# Nanobody replacements against a Chloroflexota molybdopterin oxidoreductase

The target was a molybdopterin oxidoreductase from Chloroflexota, or possibly one domain of it. Its site combined exposed strands, a helix end and neighboring loops.

Target sequence: MSEQRHFICITCPVGCAIDALVEGDELLEIKGHACNRGIAFIREELSAPKRMLTTTVRVEKGELPLVPVRSAEALPKEALLKVASLLRRVVLEAPISEHQLVMGDVLHTGVDIITSRAVSRSEN

Starting nanobody: EVQLVESGGGVVQPGGSLRLSCAASGFSIGNLTVYWYRQAAGIERELIASINSNGGKQYVDSVKGRFTISRDNSENTMYLQMNSLRAEDTGLYYCATLYESDELFRNVWGQGTLVTVSS

The predicted pose of the binder on its target:
Amino acid sequence: MSEQRHFICITCPVGCAIDALVEGDELLEIKGHACNRGIAFIREELSAPKRMLTTTVRVEKGELPLVPVRSAEALPKEALLKVASLLRRVVLEAPISEHQLVMGDVLHTGVDIITSRAVSRSEN
Amino acid sequence: EVQLVESGGGVVQPGGSLRLSCAASGFSIGNLTVYWYRQAAGIERELIASINSNGGKQYVDSVKGRFTISRDNSENTMYLQMNSLRAEDTGLYYCATLYESDELFRNVWGQGTLVTVSS
Repeated sequence: MSEQRHFICITCPVGCAIDALVEGDELLEIKGHACNRGIAFIREELSAPKRMLTTTVRVEKGELPLVPVRSAEALPKEALLKVASLLRRVVLEAPISEHQLVMGDVLHTGVDIITSRAVSRSEN
Repeated sequence: EVQLVESGGGVVQPGGSLRLSCAASGFSIGNLTVYWYRQAAGIERELIASINSNGGKQYVDSVKGRFTISRDNSENTMYLQMNSLRAEDTGLYYCATLYESDELFRNVWGQGTLVTVSS
């Protein structure tokens, strides 16, 4: 399904506004000022590699000391280490539900981090 | 101290409405995503709605179109408007957020407010 996307070119001080019609990561049409640098910028933005994040976060009072978490969608590849670093600072208290929201809109990516399984409260 | 306190629960007939409130104290919710969960007897808590710091809202399918989450940052309070209530909406409703203190992010939960939908 195609969609209209709006970009601001950051390759020069002019900051051209560019409207692009895209389908997936394919550029179908460009409207607005589009110099060679602006076109290259759009193609790089559309093809930027994205990866799913999977890792663990600490759990207190749980039957397990860690719970697996994942990104709800693929994240920009360059954000993976930053998001993982942020998640190392998270401590959740059991009980933990499967698909529990851990952190919303991480680093303004629009992507949420959720748990991949439940962890029951321990009796210690 | 850091707290979330829910209020507004009660007994209501099917098709009725309730408005829940979640008041935060000891911290500001202004830059945080805030969540509503519910827990029916014998079941794990489930996320039902969230609202991020920019006002973006998400809902699970079972409540879409019936429940509306909102926030009032000047009152440091989040709300859940529940319309067209059904028996299966009965449960304990919690608000929650992820709060940063010192070096760690920790979940903060309210004590819950009970909603009973019965004829």

Numbering runs sequentially along each chain, not by an antibody scheme. All structures were modeled, and every binding effect is a prediction rather than a measurement.

At the start, the binder's CDR3 loop supplied most of the interface. Its Phe105 rested against target Leu86, Arg89, Val90 and Met103, and formed backbone hydrogen bonds with target Arg89 and Val91. Outside that loop, binder Tyr35 and Leu47 met target Leu101.

## 1. Leu98Ser + Asn107Tyr

The binder bearing Leu98Ser + Asn107Tyr was predicted to stick far worse than the starting design. Leu98 had touched target Val90 and Met103, while Asn107 had met target Leu92 and hydrogen-bonded to the target Glu93 backbone. The mutant could not be placed reliably. Serine may have supplied too little hydrophobic surface, but neither replacement was tested alone.

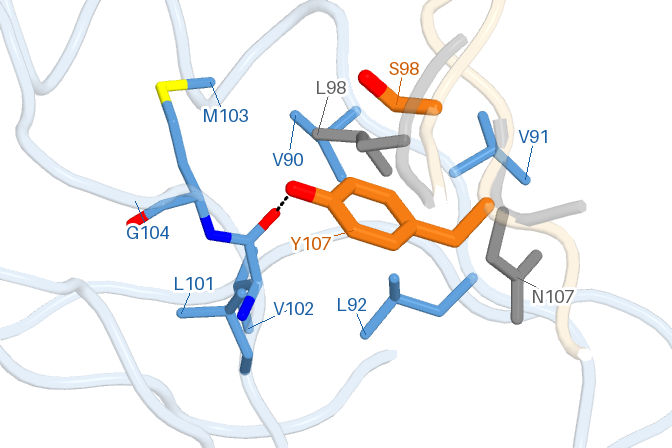
Asn107Tyr and Leu98Ser near target Val90, Leu92 and Met103, with old side chains gray, new ones orange and target residues blue. Throughout, dashed lines are the polar contacts of just the one model drawn; the text follows the consensus of the predictions, so the two can differ.

## 2. Tyr35Leu + Leu98Met + Leu104Trp + Phe105Val

Note re Tyr35Leu + Leu98Met + Leu104Trp + Phe105Val: greatly weakened predicted affinity. The original residues had covered target Arg89 through Val91, Leu101 and Met103, and no dependable complex emerged without them. All the replacements were hydrophobic, suggesting that shape mattered as well as greasiness.

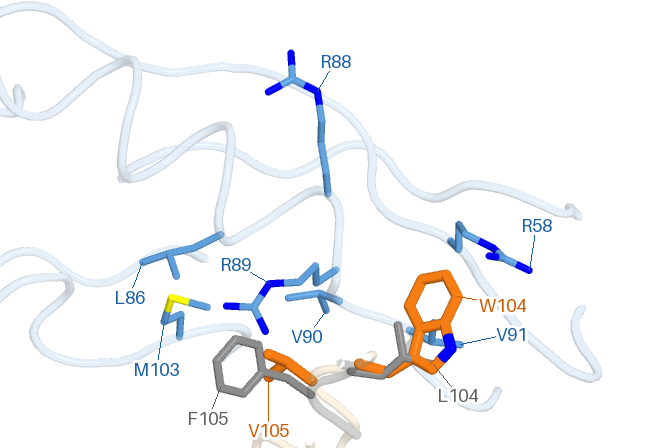
Phe105Val and Leu104Trp beside target Leu86, Arg89 and Val91.

## 3. Leu98Phe + Glu100Asp + Leu104Asp + Phe105His

Predicted affinity class for Leu98Phe + Glu100Asp + Leu104Asp + Phe105His: severely compromised. Glu100 had formed a salt bridge with target Arg89, and the other three had lain against largely nonpolar surface. Added polarity at 104 and 105 or crowding at 98 may have hurt, though the new contacts were unresolved. The starting design remained the running best.

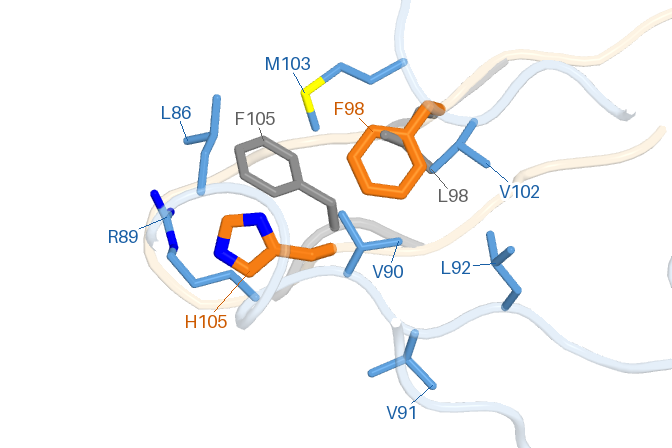
Phe105His and Leu98Phe, overlaid on the earlier pose, near target Leu86, Val90 and Met103.

## 4. Thr33Asp + Gln58Tyr + Asp102Gly + Asn107His

The binder bearing Thr33Asp + Gln58Tyr + Asp102Gly + Asn107His was predicted to stick far better, and became the running best. In CDR1, Thr33 had lacked a stable contact, whereas Asp33 reached target Leu101 and Met103 and hydrogen-bonded to the target Gly104 backbone. His107 kept asparagine's contacts and added packing against target Glu93. Gly102 only grazed target Arg89, and Tyr58 found no lasting partner.

Elsewhere, binder Tyr35 and Glu44 gained hydrogen bonds to the backbones of target Leu101 and Arg121, respectively. A broader grip beyond CDR3 probably helped, although no single replacement could be credited.

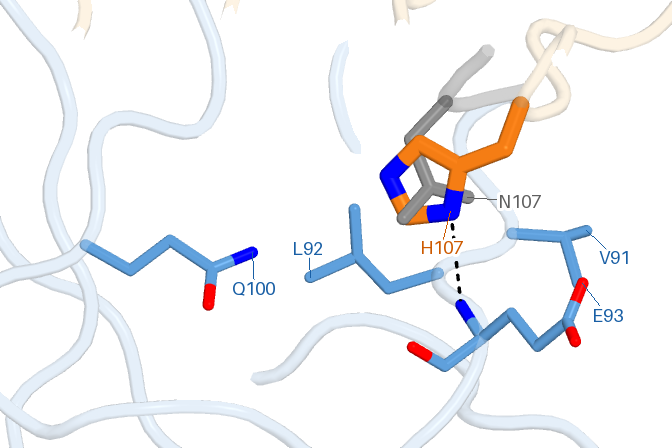
Asn107His beside target Leu92 and Glu93.

## 5. Tyr35Arg + Gly102Leu + Glu103Asp + Arg106Ser

Note re Tyr35Arg + Gly102Leu + Glu103Asp + Arg106Ser: sharply weakened computed affinity. Ser106 lost arginine's salt bridge with target Glu60. Arg35 hydrogen-bonded to the target backbone but gave up the ring's packing against target Leu101. Asp103 kept the backbone bond to target Arg89, and Leu102 made no persistent contact. The lost charge pair and packing plausibly outweighed the added hydrogen bonding.

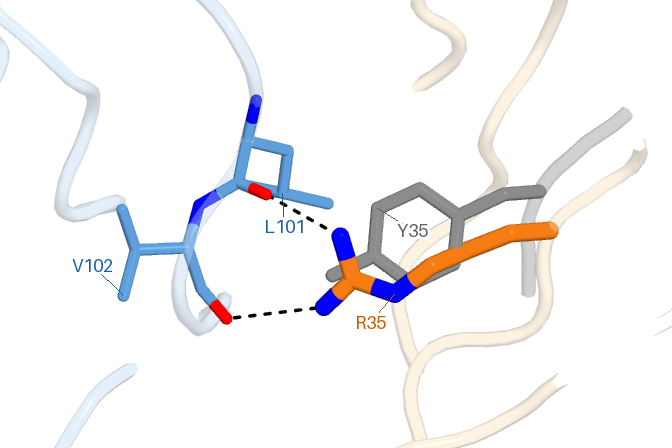
Tyr35Arg beside target Leu101 and Val102.

## 6. Asn52Thr + Glu103Lys

Predicted affinity class for Asn52Thr + Glu103Lys: improved. Both replacements were carried into the new running best. In CDR2, Asn52 had hydrogen-bonded to target Asp112; threonine, with its methyl group, instead nestled against target Leu101 and Gly104. Binder Tyr58 took over the bond to target Asp112 and joined binder Ser50 against target Leu101.

Lys103 kept the backbone bond to target Arg89 despite the charge reversal. The gain may therefore have come from a closer fit around target Leu101, though the replacements were not separated.

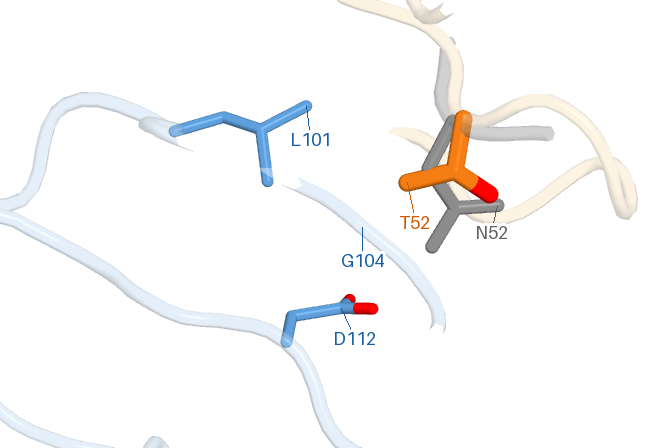
Asn52Thr among target Leu101, Gly104 and Asp112.

## 7. Thr52Ser + Leu98Val + Phe105Leu + Arg106Lys

The binder bearing Thr52Ser + Leu98Val + Phe105Leu + Arg106Lys was expected to stick far worse than the running best. Each replacement trimmed a contacting side chain, including Leu98, which by now lay against target Leu92. No trustworthy pose resulted. Several conservative changes together may have left the interface underfilled.

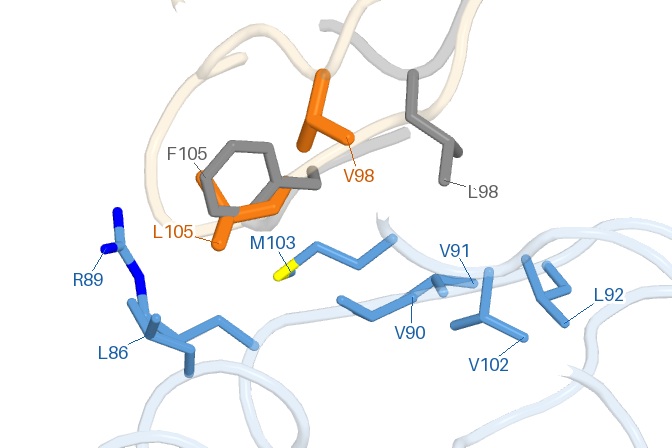
Phe105Leu and Leu98Val near target Val90, Leu92 and Met103.

## 8. Asp33Thr + Asn54Ser + Tyr58Ser + Phe105Leu

Note re Asp33Thr + Asn54Ser + Tyr58Ser + Phe105Leu: greatly weakened modeled affinity. Thr33 let go of target Leu101, Met103 and Gly104, Ser54 of target Asp105, and Ser58 of target Leu101, Asp112 and Ile114. Leu105 kept its backbone bonds but no longer reached target Leu86 or Met103. The binder shifted, perhaps because CDR1 and CDR2 lost their footholds together.

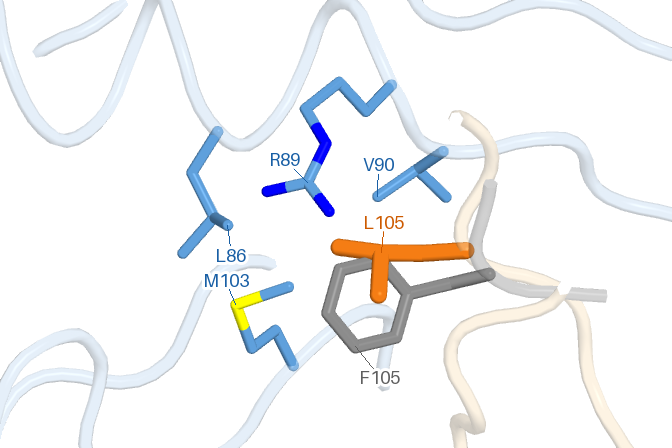
Phe105Leu beside target Leu86, Arg89, Val90 and Met103.

## 9. Asp33Ser + Tyr35His + Glu100Asp + Phe105Leu

Predicted affinity class for Asp33Ser + Tyr35His + Glu100Asp + Phe105Leu: essentially unaltered, so the running best stayed. Ser33 retained the bond to the target Gly104 backbone, His35 still covered target Leu101, and Asp100 preserved the salt bridge with target Arg89. Leu105 lost only target Met103.

Binder Glu44 gained a salt bridge with target Arg121, and binder Ser53 a hydrogen bond to target Asp105, possibly offsetting reduced packing. Leucine at 105 was thus tolerable in this company.

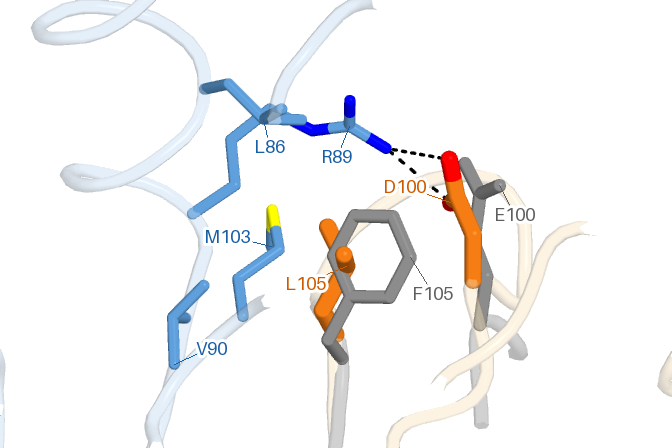
Phe105Leu and Glu100Asp near target Leu86, Arg89 and Val90.

## 10. Leu104Gln + Phe105His

The binder bearing Leu104Gln + Phe105His was predicted to stick far worse than the running best. Leu104 had pressed against target Arg89 and Val91, which glutamine merely brushed. His105 kept the backbone bonds, but of phenylalanine's packing partners only target Val90 remained. Backbone pairing apparently needed support from nonpolar side chains.

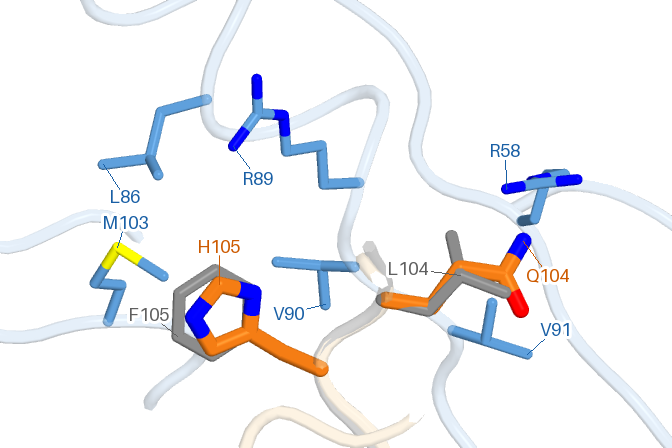
Phe105His and Leu104Gln beside target Arg89, Val90 and Val91.

## 11. Asp33Glu + Ser50Pro + Leu98Lys + Phe105Leu

Note re Asp33Glu + Ser50Pro + Leu98Lys + Phe105Leu: severely weakened predicted affinity. Asp33 and Ser50 had touched target Leu101, and Leu98 target Leu92; the mutant's placement was uncertain. Lysine may have brought charge into a hydrophobic spot, and proline, which lacks a backbone hydrogen-bond donor, may have distorted CDR2.

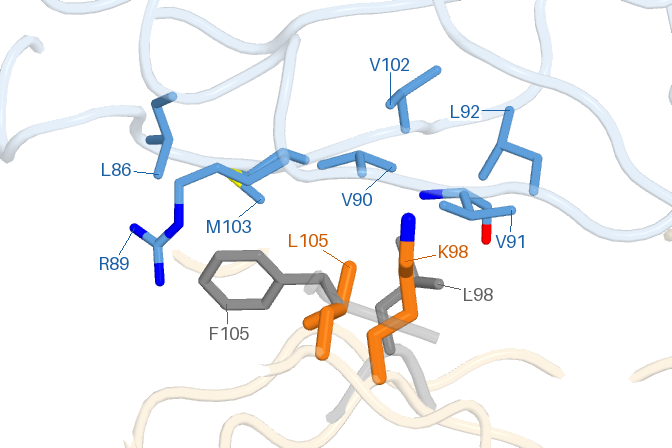
Phe105Leu and Leu98Lys, overlaid on the earlier pose, near target Val90, Leu92 and Met103.

## 12. Asn54Tyr + Leu104Asp

Computed affinity class for Asn54Tyr + Leu104Asp: compromised. Tyr54 stayed against target Asp105 and added a hydrogen bond to target Asp112. Asp104 still touched target Val91, but traded packing against target Arg89 for a salt bridge with target Arg58. Meanwhile, binder His107 lost its hold on target Glu93. The new polar contacts seemingly did not repay these losses and the cost of stripping water from aspartate.

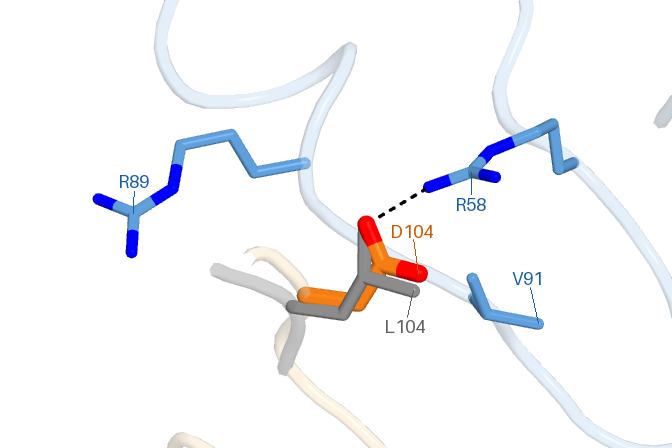
Leu104Asp among target Arg58, Arg89 and Val91.

## 13. Ser50Met + Leu104Asn + Phe105Tyr + Arg106Leu

The binder bearing Ser50Met + Leu104Asn + Phe105Tyr + Arg106Leu was expected to stick far worse than the running best. No reliable complex was available to explain why. Leucine could not reproduce Arg106's salt bridge with target Glu60, and more polar residues at 104 and 105 may have suited target Val90 and Val91 poorly.

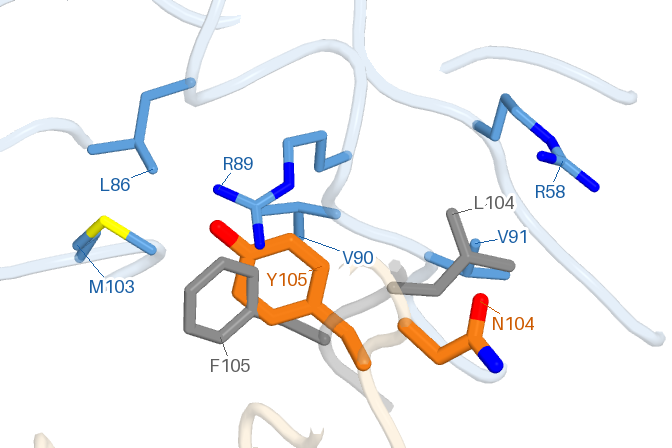
Phe105Tyr and Leu104Asn, overlaid on the earlier pose, near target Arg89, Val90 and Val91.

## 14. Thr52Ser + Asn54Ser + Lys103Gly + Phe105Leu

Note re Thr52Ser + Asn54Ser + Lys103Gly + Phe105Leu: greatly weakened predicted affinity. Lacking threonine's methyl, Ser52 lost target Leu101, and binder Tyr58 disengaged from target Leu101 and Asp112. Ser54 still met target Asp105. Gly103 lost the backbone bond to target Arg89, and Leu105's packing shrank to target Val90. CDR2 and CDR3 appeared to loosen together.

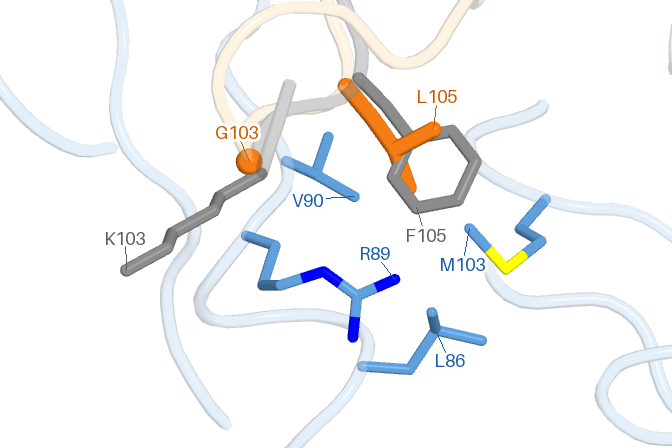
Phe105Leu and Lys103Gly near target Leu86, Arg89 and Val90.

## 15. Asp33Arg + Asn54Gly + Lys103Gly + His107Gln

Predicted affinity class for Asp33Arg + Asn54Gly + Lys103Gly + His107Gln: severely compromised. Arg33 lost aspartate's packing and hydrogen bond, only skimming target Gly104 and Asp105, while Gly54 lost target Asp105. Gln107 exchanged contact with target Glu93 for a backbone bond to target Val91. Gly103 here kept the bond to target Arg89. The pose moved, possibly because arginine was too long for position 33.

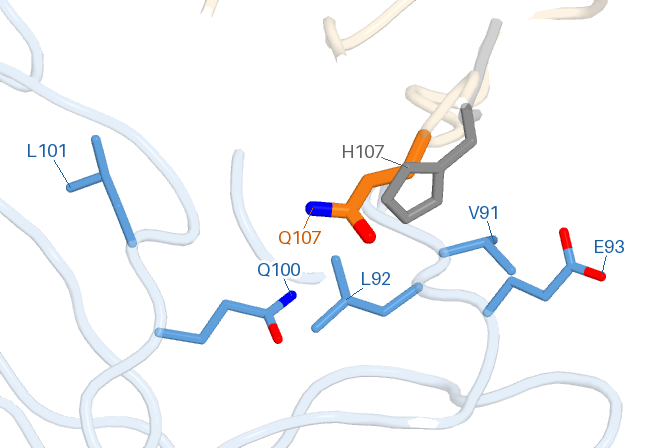
His107Gln beside target Val91, Leu92 and Glu93.

## The resulting design

Mutant 6 was the overall best, with far better predicted binding than the start. It carried Thr33Asp + Asn52Thr + Gln58Tyr + Asp102Gly + Glu103Lys + Asn107His.

Final sequence: EVQLVESGGGVVQPGGSLRLSCAASGFSIGNLDVYWYRQAAGIERELIASITSNGGKYYVDSVKGRFTISRDNSENTMYLQMNSLRAEDTGLYYCATLYESGKLFRHVWGQGTLVTVSS

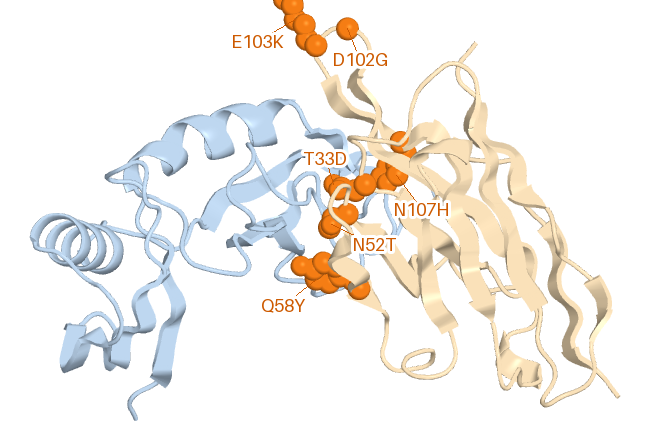
The final complex, with the target pale blue, the binder pale orange and side chains differing from the start as orange spheres.

## What this target wants

The predictions favored a CDR3 paired with the backbone of target Arg89 and Val91, supported by hydrophobic Leu98, Leu104 and Phe105. Around that core, they favored an acid at binder position 100 facing target Arg89, Arg106 facing target Glu60, and His107 against target Leu92 and Glu93.

They also favored a second grip around target Leu101. On the binder, this meant a short hydrogen-bonding residue at 33, a ring at 35, small Ser50, Thr52 with its methyl, and Tyr58 reaching target Asp112.

The predictions disfavored polar residues at binder positions 104 and 105, long charged residues at 33 or 35, and shrinking several contacts without compensation. Every mutant that replaced Leu98, Leu104 or Arg106 fared worse. Because replacements always came in groups, these preferences remained inferences from combinations.